The target is a DUF1540 domain-containing protein from Eubacteriales, possibly a single domain of it.

Target sequence: MESTSSAVTMCATVLRVCPCELCVCDHENCQQVLVHTDNACCFRVGQQVCIEFSGAMTRSCPPQITADCVRPVNCCC

The binder is a nanobody with this starting sequence: EVQLVESGGGVVQPGGSLRLSCAASGFTFSLHRMYWYRQAAGIERELIASINSGGSTNYVDSVKGRFTISRDNSENTMYLQMNSLRAEDTGLYYCARRVRIDGDIIILEMYWGQGTLVTVSS

A model of the two together, with the target as the first chain:
């Protein structure tokens, strides 16, 4: 089944890096989102990333997601 | 109802150019970030470019410098100008927007158009 991967991509800018966690600014609406991911240390503040996840977000402040995959978007903008 | 209709695909030689269009209706186009994705046979759809409501763009490295995303909010239309096309650019190209569904939890989904086929024949 080709659709077993995450169906939702969040494009975002990294605001803060913590152990196993990224705080990002969601490009869609400038909302802060906490992203749980094992490879958080591979990213830096200001880096643009694509986050694949199930689409499910908690209603907390800020909302939290669990990433299936986080990868850099190599963008010059 | 929300509709996204892609057009402009076709067959082109390597090094050639195509311009794709995405006509949008059923939502306030000017307020939303819009996305271009592509899908080659046997591979998952991949994000290639996005553009926010104010015109700021993001690209993946594989298309940077060759593709230009733009939008015309007065026409509810997004464009992808593809230059210097290569065989690996062959695939089905989709425009998309993100949709938010509020319930007991928040669910985000991607709404896709039907796609337009781009074939770069060597």

The site spans strands and loops, including target T9, the polar stretch D26 to E28, and a partly hydrophobic segment from F53 to R59 that pairs with the binder's CDR3 loop. Numbering is sequential along each chain and follows no antibody scheme. All structures and binding outcomes here are computed, not measured.

## Candidate 1

Are N58F and L108Y tolerated without loss of predicted affinity? No, it falls sharply. In the starting design, CDR2's N58 only grazes target H27 and Q48, while CDR3's L108 rests against target F53 and M57. The candidate cannot be placed reliably on the target, so contacts cannot show which mutation is responsible.

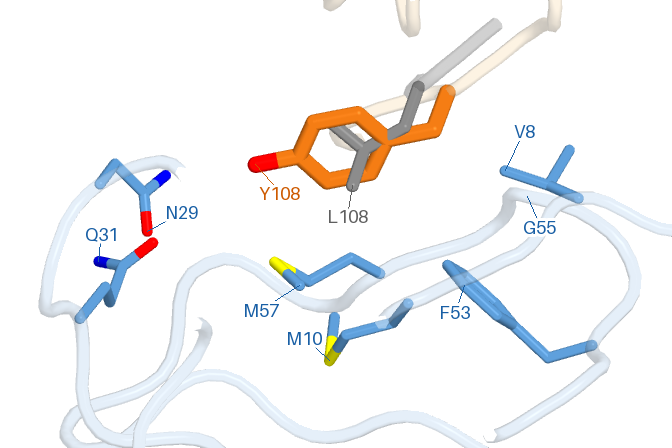
L108Y, with the old side chain gray, the new one orange, and target residues including F53, G55 and M57 blue. Throughout, dashed lines are the polar contacts of just the one model drawn; some don't hold up in repeat predictions, and the text doesn't count them.

## Candidate 2

Would N58L with E109R make the binder better? Probably, yes: predicted binding improves, and this becomes the current lead. The binder shifts, and L58 settles against target V73, a hydrophobic contact that asparagine lacks. CDR3 position 109 only brushes target V8 before and after. Leucine offers the likelier explanation, though neither mutation is tested alone.

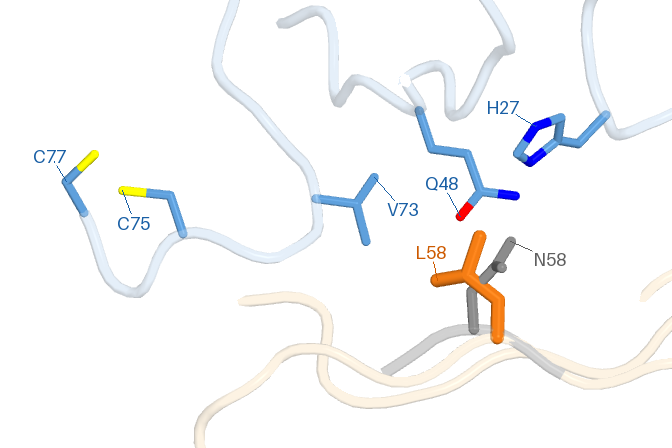
N58L near target H27, Q48, V73 and C75.

## Candidate 3

Does M110S reduce predicted affinity for the target? Yes, greatly. M110 in CDR3 lies against target V8, and with serine no dependable binding arrangement emerges. A small polar side chain presumably cannot cover this hydrophobic strand residue.

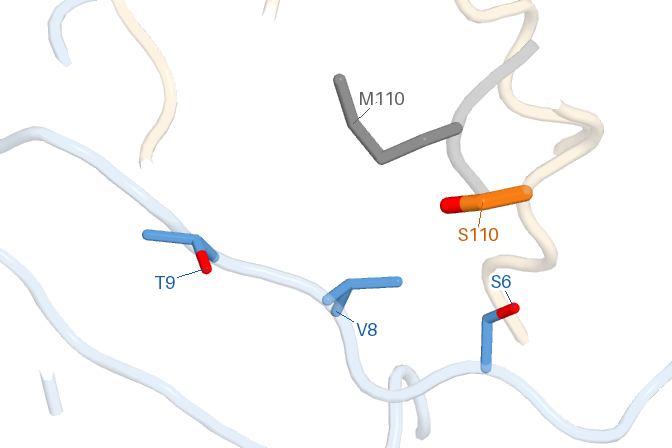
M110S beside target S6, V8 and T9.

## Candidate 4

Is the variant with M110I and Y111W a stronger binder than the current lead? No, it is predicted to be far weaker. Branched isoleucine replaces the flexible methionine against target V8, while tryptophan enlarges a residue with no steady target contact. Hydrophobicity alone may not suffice at 110, but the complex is too uncertain to separate the mutations.

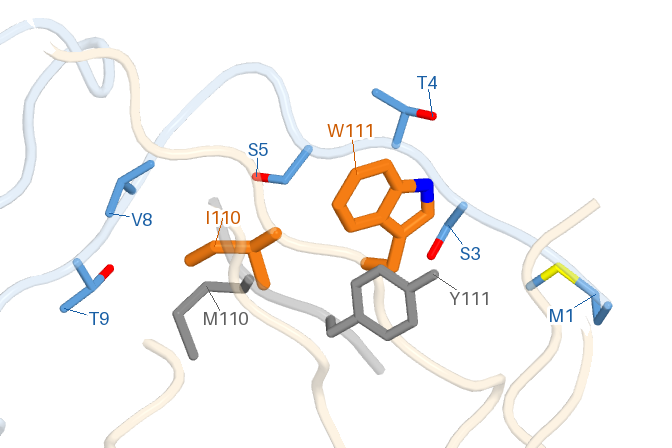
M110I and Y111W with target S3, T4, V8 and T9.

## Candidate 5

Could you tell whether R33Y with T57A improves affinity? Yes, predicted affinity improves, and both mutations join the current lead. In CDR1, Y33 keeps arginine's hydrogen bond to the target H27 backbone and lies against target E28 as well as H27, suggesting that a flat ring suits this loop. CDR2's A57 only skims the target's tail. As the binder shifts, its Y37 hydrogen-bonds to target T9, and its L47 and L58 meet target C50 and C75, respectively.

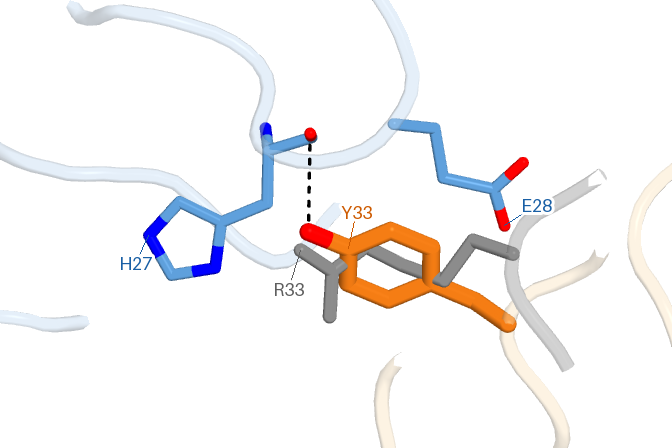
R33Y beside target H27 and E28.

## Candidate 6

Does L108F raise, lower or preserve predicted binding? It raises it, and the mutation is carried forward. F108 retains leucine's contacts with target F53 and M57 and its backbone hydrogen bond to target G55, and now also rests against that glycine. The broader ring plausibly fills space that glycine leaves open. Binder W112 also gains contact with target A7.

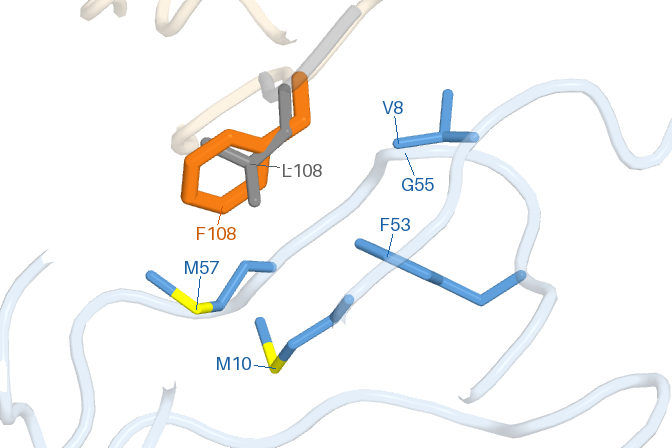
L108F among target V8, M10, F53, G55 and M57.

## Candidate 7

Are A57M and G103H tolerated without loss of predicted affinity? No, much is lost. Binder position 57 still only grazes the target's tail, but H103 loses glycine's backbone hydrogen bond to target R59. Binder I106 and F108 also lose contact with target R59 and F53, respectively. CDR3 may need glycine's flexibility to sit properly.

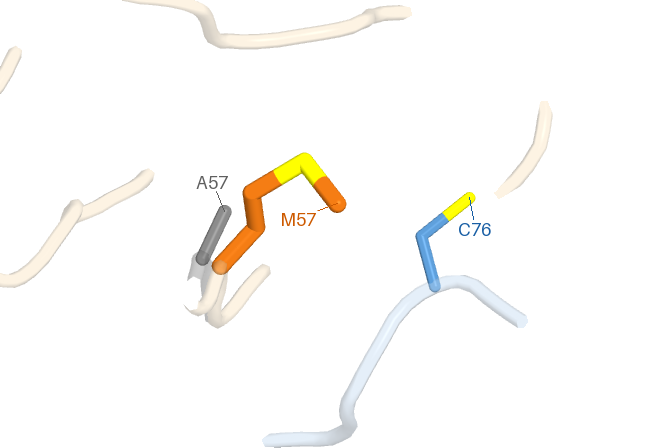
A57M near target C76.

## Candidate 8

Would A57W with F108Y make the binder better? Probably not; the prediction is worse. W57 reaches target C76, beyond alanine's range, and Y108 keeps phenylalanine's contacts while adding a hydrogen bond to target N29. Binder W112 leaves target A7, but the contacts do not readily explain the decline. Burying a hydroxyl may cost more than its bond repays.

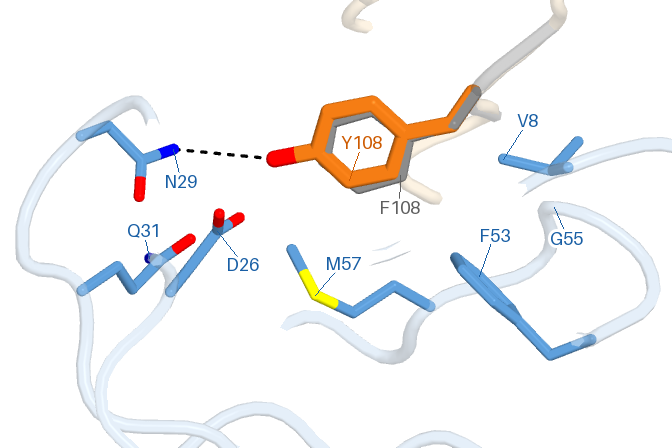
F108Y with target N29, F53, G55 and M57.

## Candidate 9

Do Y33T and I105V reduce predicted affinity? Yes, they reduce it. T33 hydrogen-bonds to target E28 but gives up the ring's contacts with target H27, and binder Y35 loses its own bond to E28. CDR3 position 105 remains peripheral. New hydrogen bonds from binder H32 and R98 apparently cannot make up the difference.

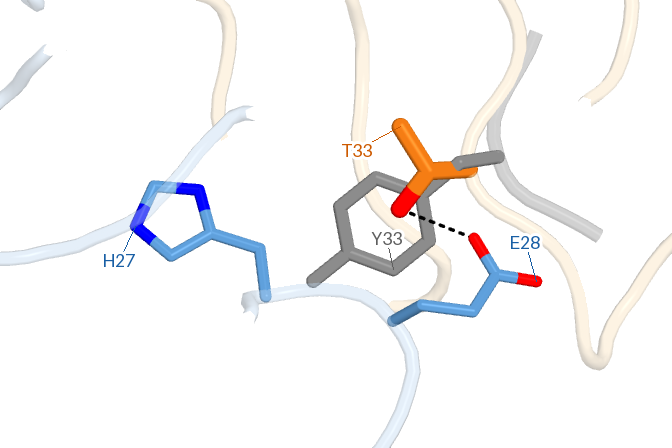
Y33T beside target H27 and E28.

## Candidate 10

Is the variant with Y35N and Y59N a stronger binder than the current lead? No, it is modelled as far weaker. The shorter N35 loses tyrosine's hydrogen bond to target E28, whereas N59 keeps the backbone pairing with target N74. This points toward lost reach at CDR1 position 35, without isolating it.

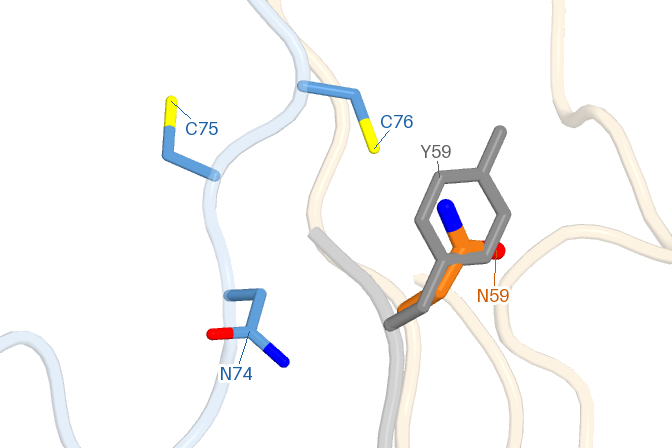
Y59N along target N74, C75 and C76.

## Candidate 11

Can you say whether Y59Q with I106D improves affinity? Predicted affinity drops steeply. Q59 preserves the backbone bond to target N74 and adds contact with target C76. D106, however, loses isoleucine's backbone pairing with target M57 and its snug fit against target M57 and R59. Despite the nearby positive charge, this spot seems to prefer a hydrophobic side chain.

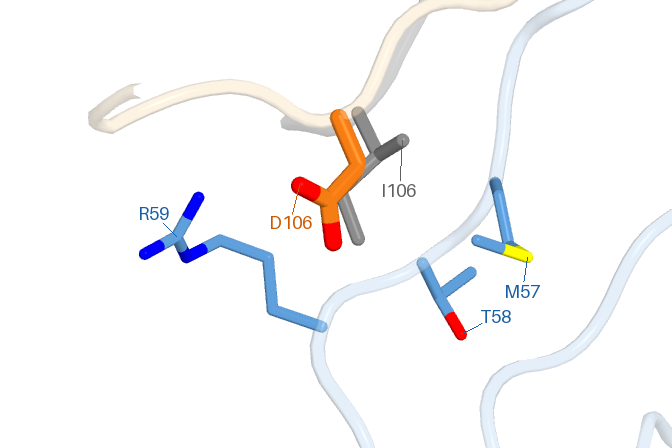
I106D beside target M57, T58 and R59.

## Candidate 12

Do R98D and D104E raise, lower or preserve predicted binding? They lower it greatly. In CDR3, R98 forms salt bridges with target D26 and E28, while D104 hardly meets target R59. The candidate has no reliable placement, but repulsion between D98 and the target's acidic patch is a reasonable inference.

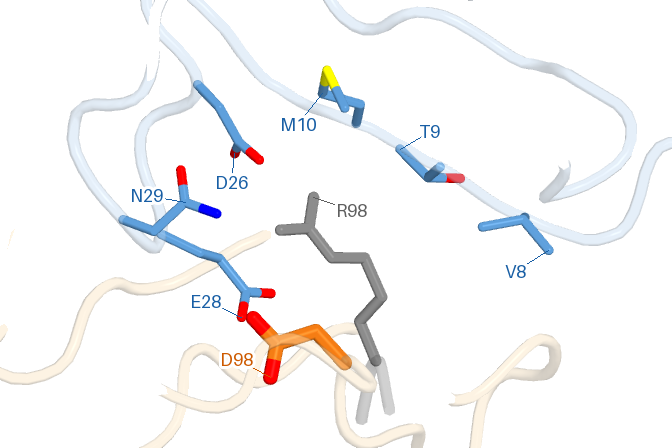
R98D laid onto the current lead's pose, near target V8, D26 and E28.

## Candidate 13

Are Y33R and F108I tolerated without loss of predicted affinity? No, the loss is large. R33 only skims target H27 and E28, without tyrosine's hydrogen bond. I108 keeps the backbone bond to target G55 but trades contact with target F53 for V8. Removing either aromatic ring could contribute.

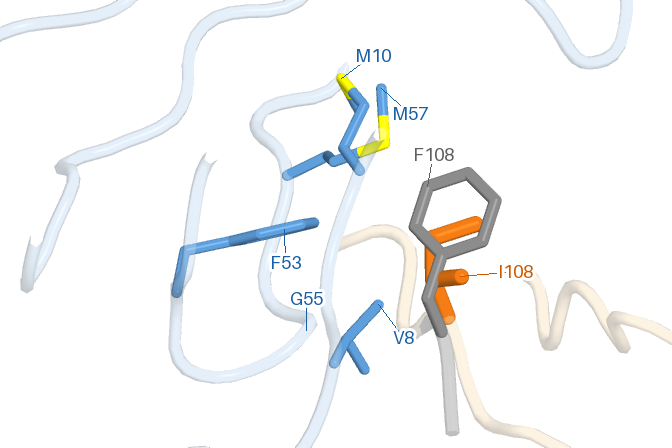
F108I among target V8, F53, G55 and M57.

## Candidate 14

Would Y33F with R109K make the binder better? Probably not; predicted binding looks about the same, and the current lead stays. F33 lacks the hydrogen bond to the target H27 backbone but still covers target H27 and E28, suggesting that the ring matters more than the hydroxyl. K109, like arginine, scarcely reaches target V8.

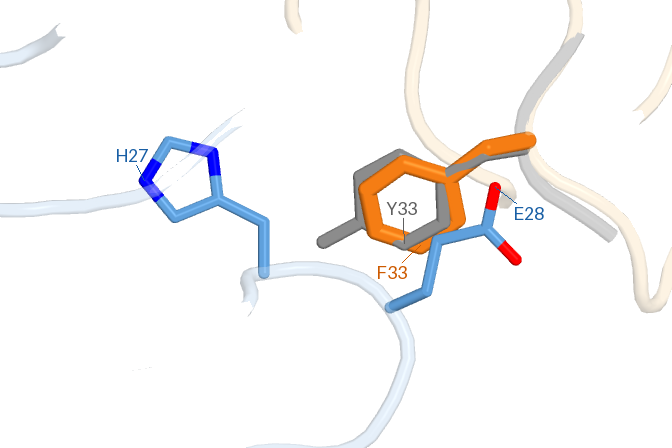
Y33F beside target H27 and E28.

## Candidate 15

Do Y33N and A57Y reduce predicted affinity? Yes, they do. N33 still meets target E28 but loses tyrosine's hold on target H27. Y57 gains contact with target C76, as tryptophan does in candidate 8, yet extra bulk there again comes with no net benefit.

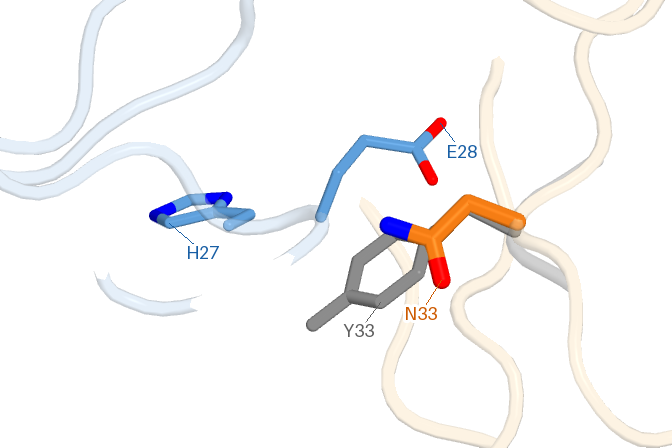
Y33N beside target H27 and E28.

## Candidate 16

Is the variant with D102W and I106T a stronger binder than the current lead? No, it is expected to be much weaker. Tryptophan removes the charge behind D102's salt bridge to target R59, and threonine offers less hydrophobic surface where I106 meets target M57 and R59. Either could matter, and no trustworthy complex emerges to distinguish them.

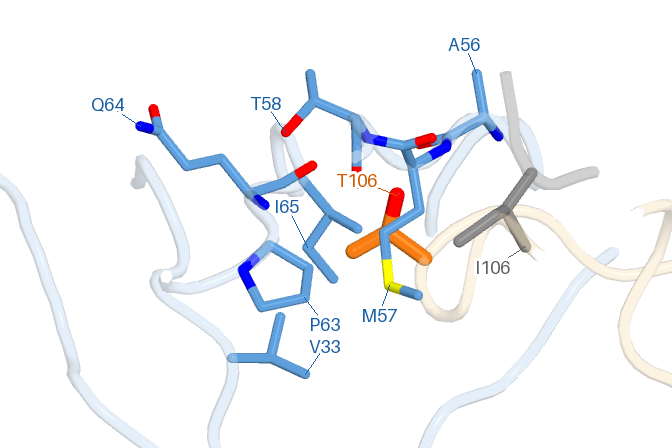
I106T laid onto the current lead's pose, near target A56, M57 and T58.

## Candidate 17

Could you tell whether Y59R with G103N improves affinity? Predicted affinity falls a long way. The binder's new arginine keeps the backbone bond to target N74 and reaches target C76. N103 loses glycine's backbone bond to target R59, just as histidine does in candidate 7, which strengthens the suspicion that this loop needs glycine.

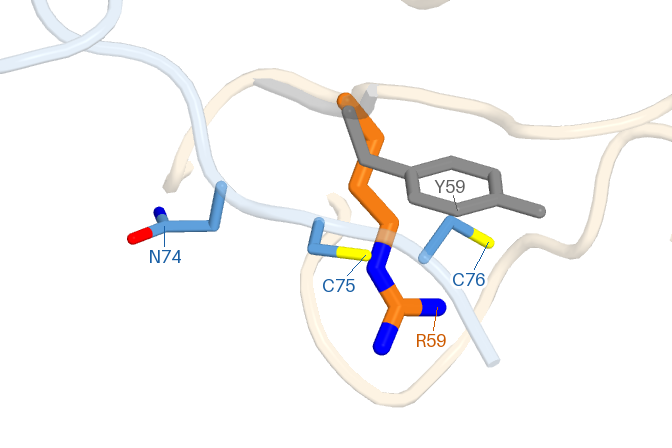
Y59R along target N74, C75 and C76.

## Candidate 18

Does L58M raise, lower or preserve predicted binding? It lowers it. Leucine nestles among target Q48, V73, N74 and C75; methionine keeps only V73 of these and reaches target C11 instead. Both side chains are hydrophobic, so leucine's branched shape probably makes the difference.

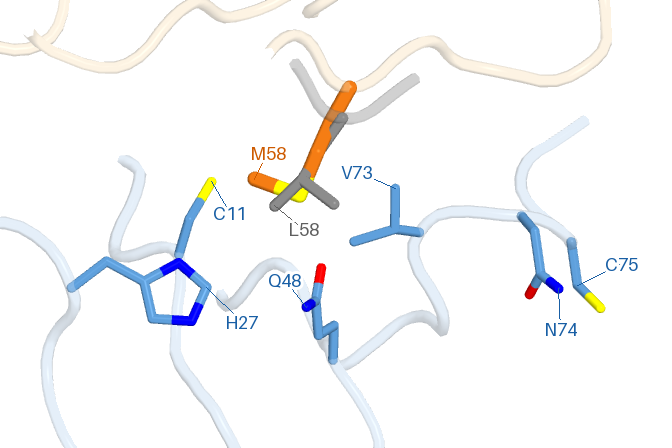
L58M among target C11, Q48, V73, N74 and C75.

## Candidate 19

Is Y33R alone tolerated without loss of predicted affinity? No, it drops sharply. Arginine still touches target H27 and E28 and hydrogen-bonds to H27, though no longer to its backbone. Binder L58 and W112 lose contact with target N74 and A7, respectively. These modest changes explain the large drop only partly, but the result isolates a preference for tyrosine over arginine here.

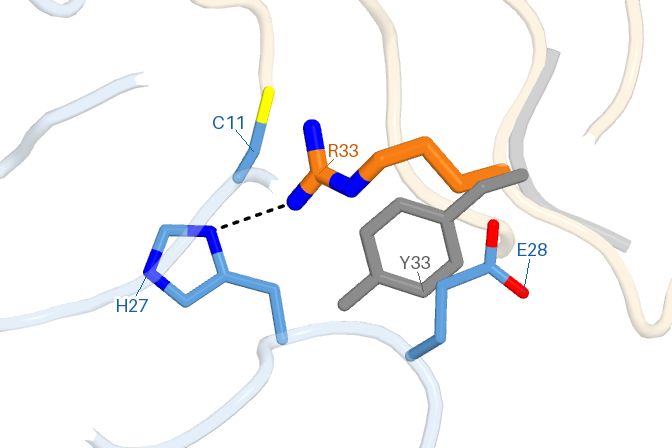
Y33R with target C11, H27 and E28.

## What this target wants

The best design overall is candidate 6, which carries R33Y, T57A, N58L, L108F and E109R. It is predicted to bind far better than the starting design, with moderate confidence in the modelled interface.

Final sequence: EVQLVESGGGVVQPGGSLRLSCAASGFTFSLHYMYWYRQAAGIERELIASINSGGSALYVDSVKGRFTISRDNSENTMYLQMNSLRAEDTGLYYCARRVRIDGDIIIFRMYWGQGTLVTVSS

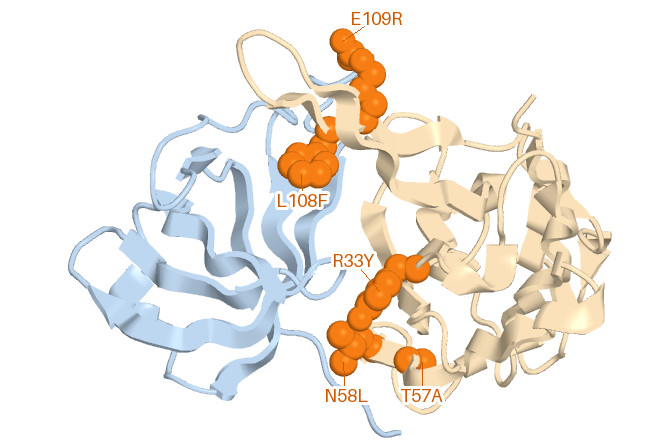
The final complex, with the target pale blue, the binder pale orange, and side chains that differ from the start as orange spheres.

The predictions favor a CDR3 that pairs backbone to backbone with target G55 and M57 and covers the neighbouring hydrophobic surface. In the binder, that means phenylalanine at 108, methionine at 110 against target V8, and probably isoleucine at 106. Binder G103 and D102 appear to hold target R59, though that evidence comes from paired mutations.

Across target D26 to E28, they favor an aromatic ring at binder position 33, apparently supported by the reach of Y35 and the positive charge of R98. Near target V73, they favor leucine at binder position 58. Binder positions 57 and 109 make little contact in this design, and neither has a demonstrated benefit of its own.

The changes to avoid, by these predictions, are removing the ring at 33, shrinking the hydrophobic anchors to polar residues, and probably replacing G103 or putting a negative charge at 98. Extra contact with target C76 or an added hydrogen bond is not enough to predict a better binder.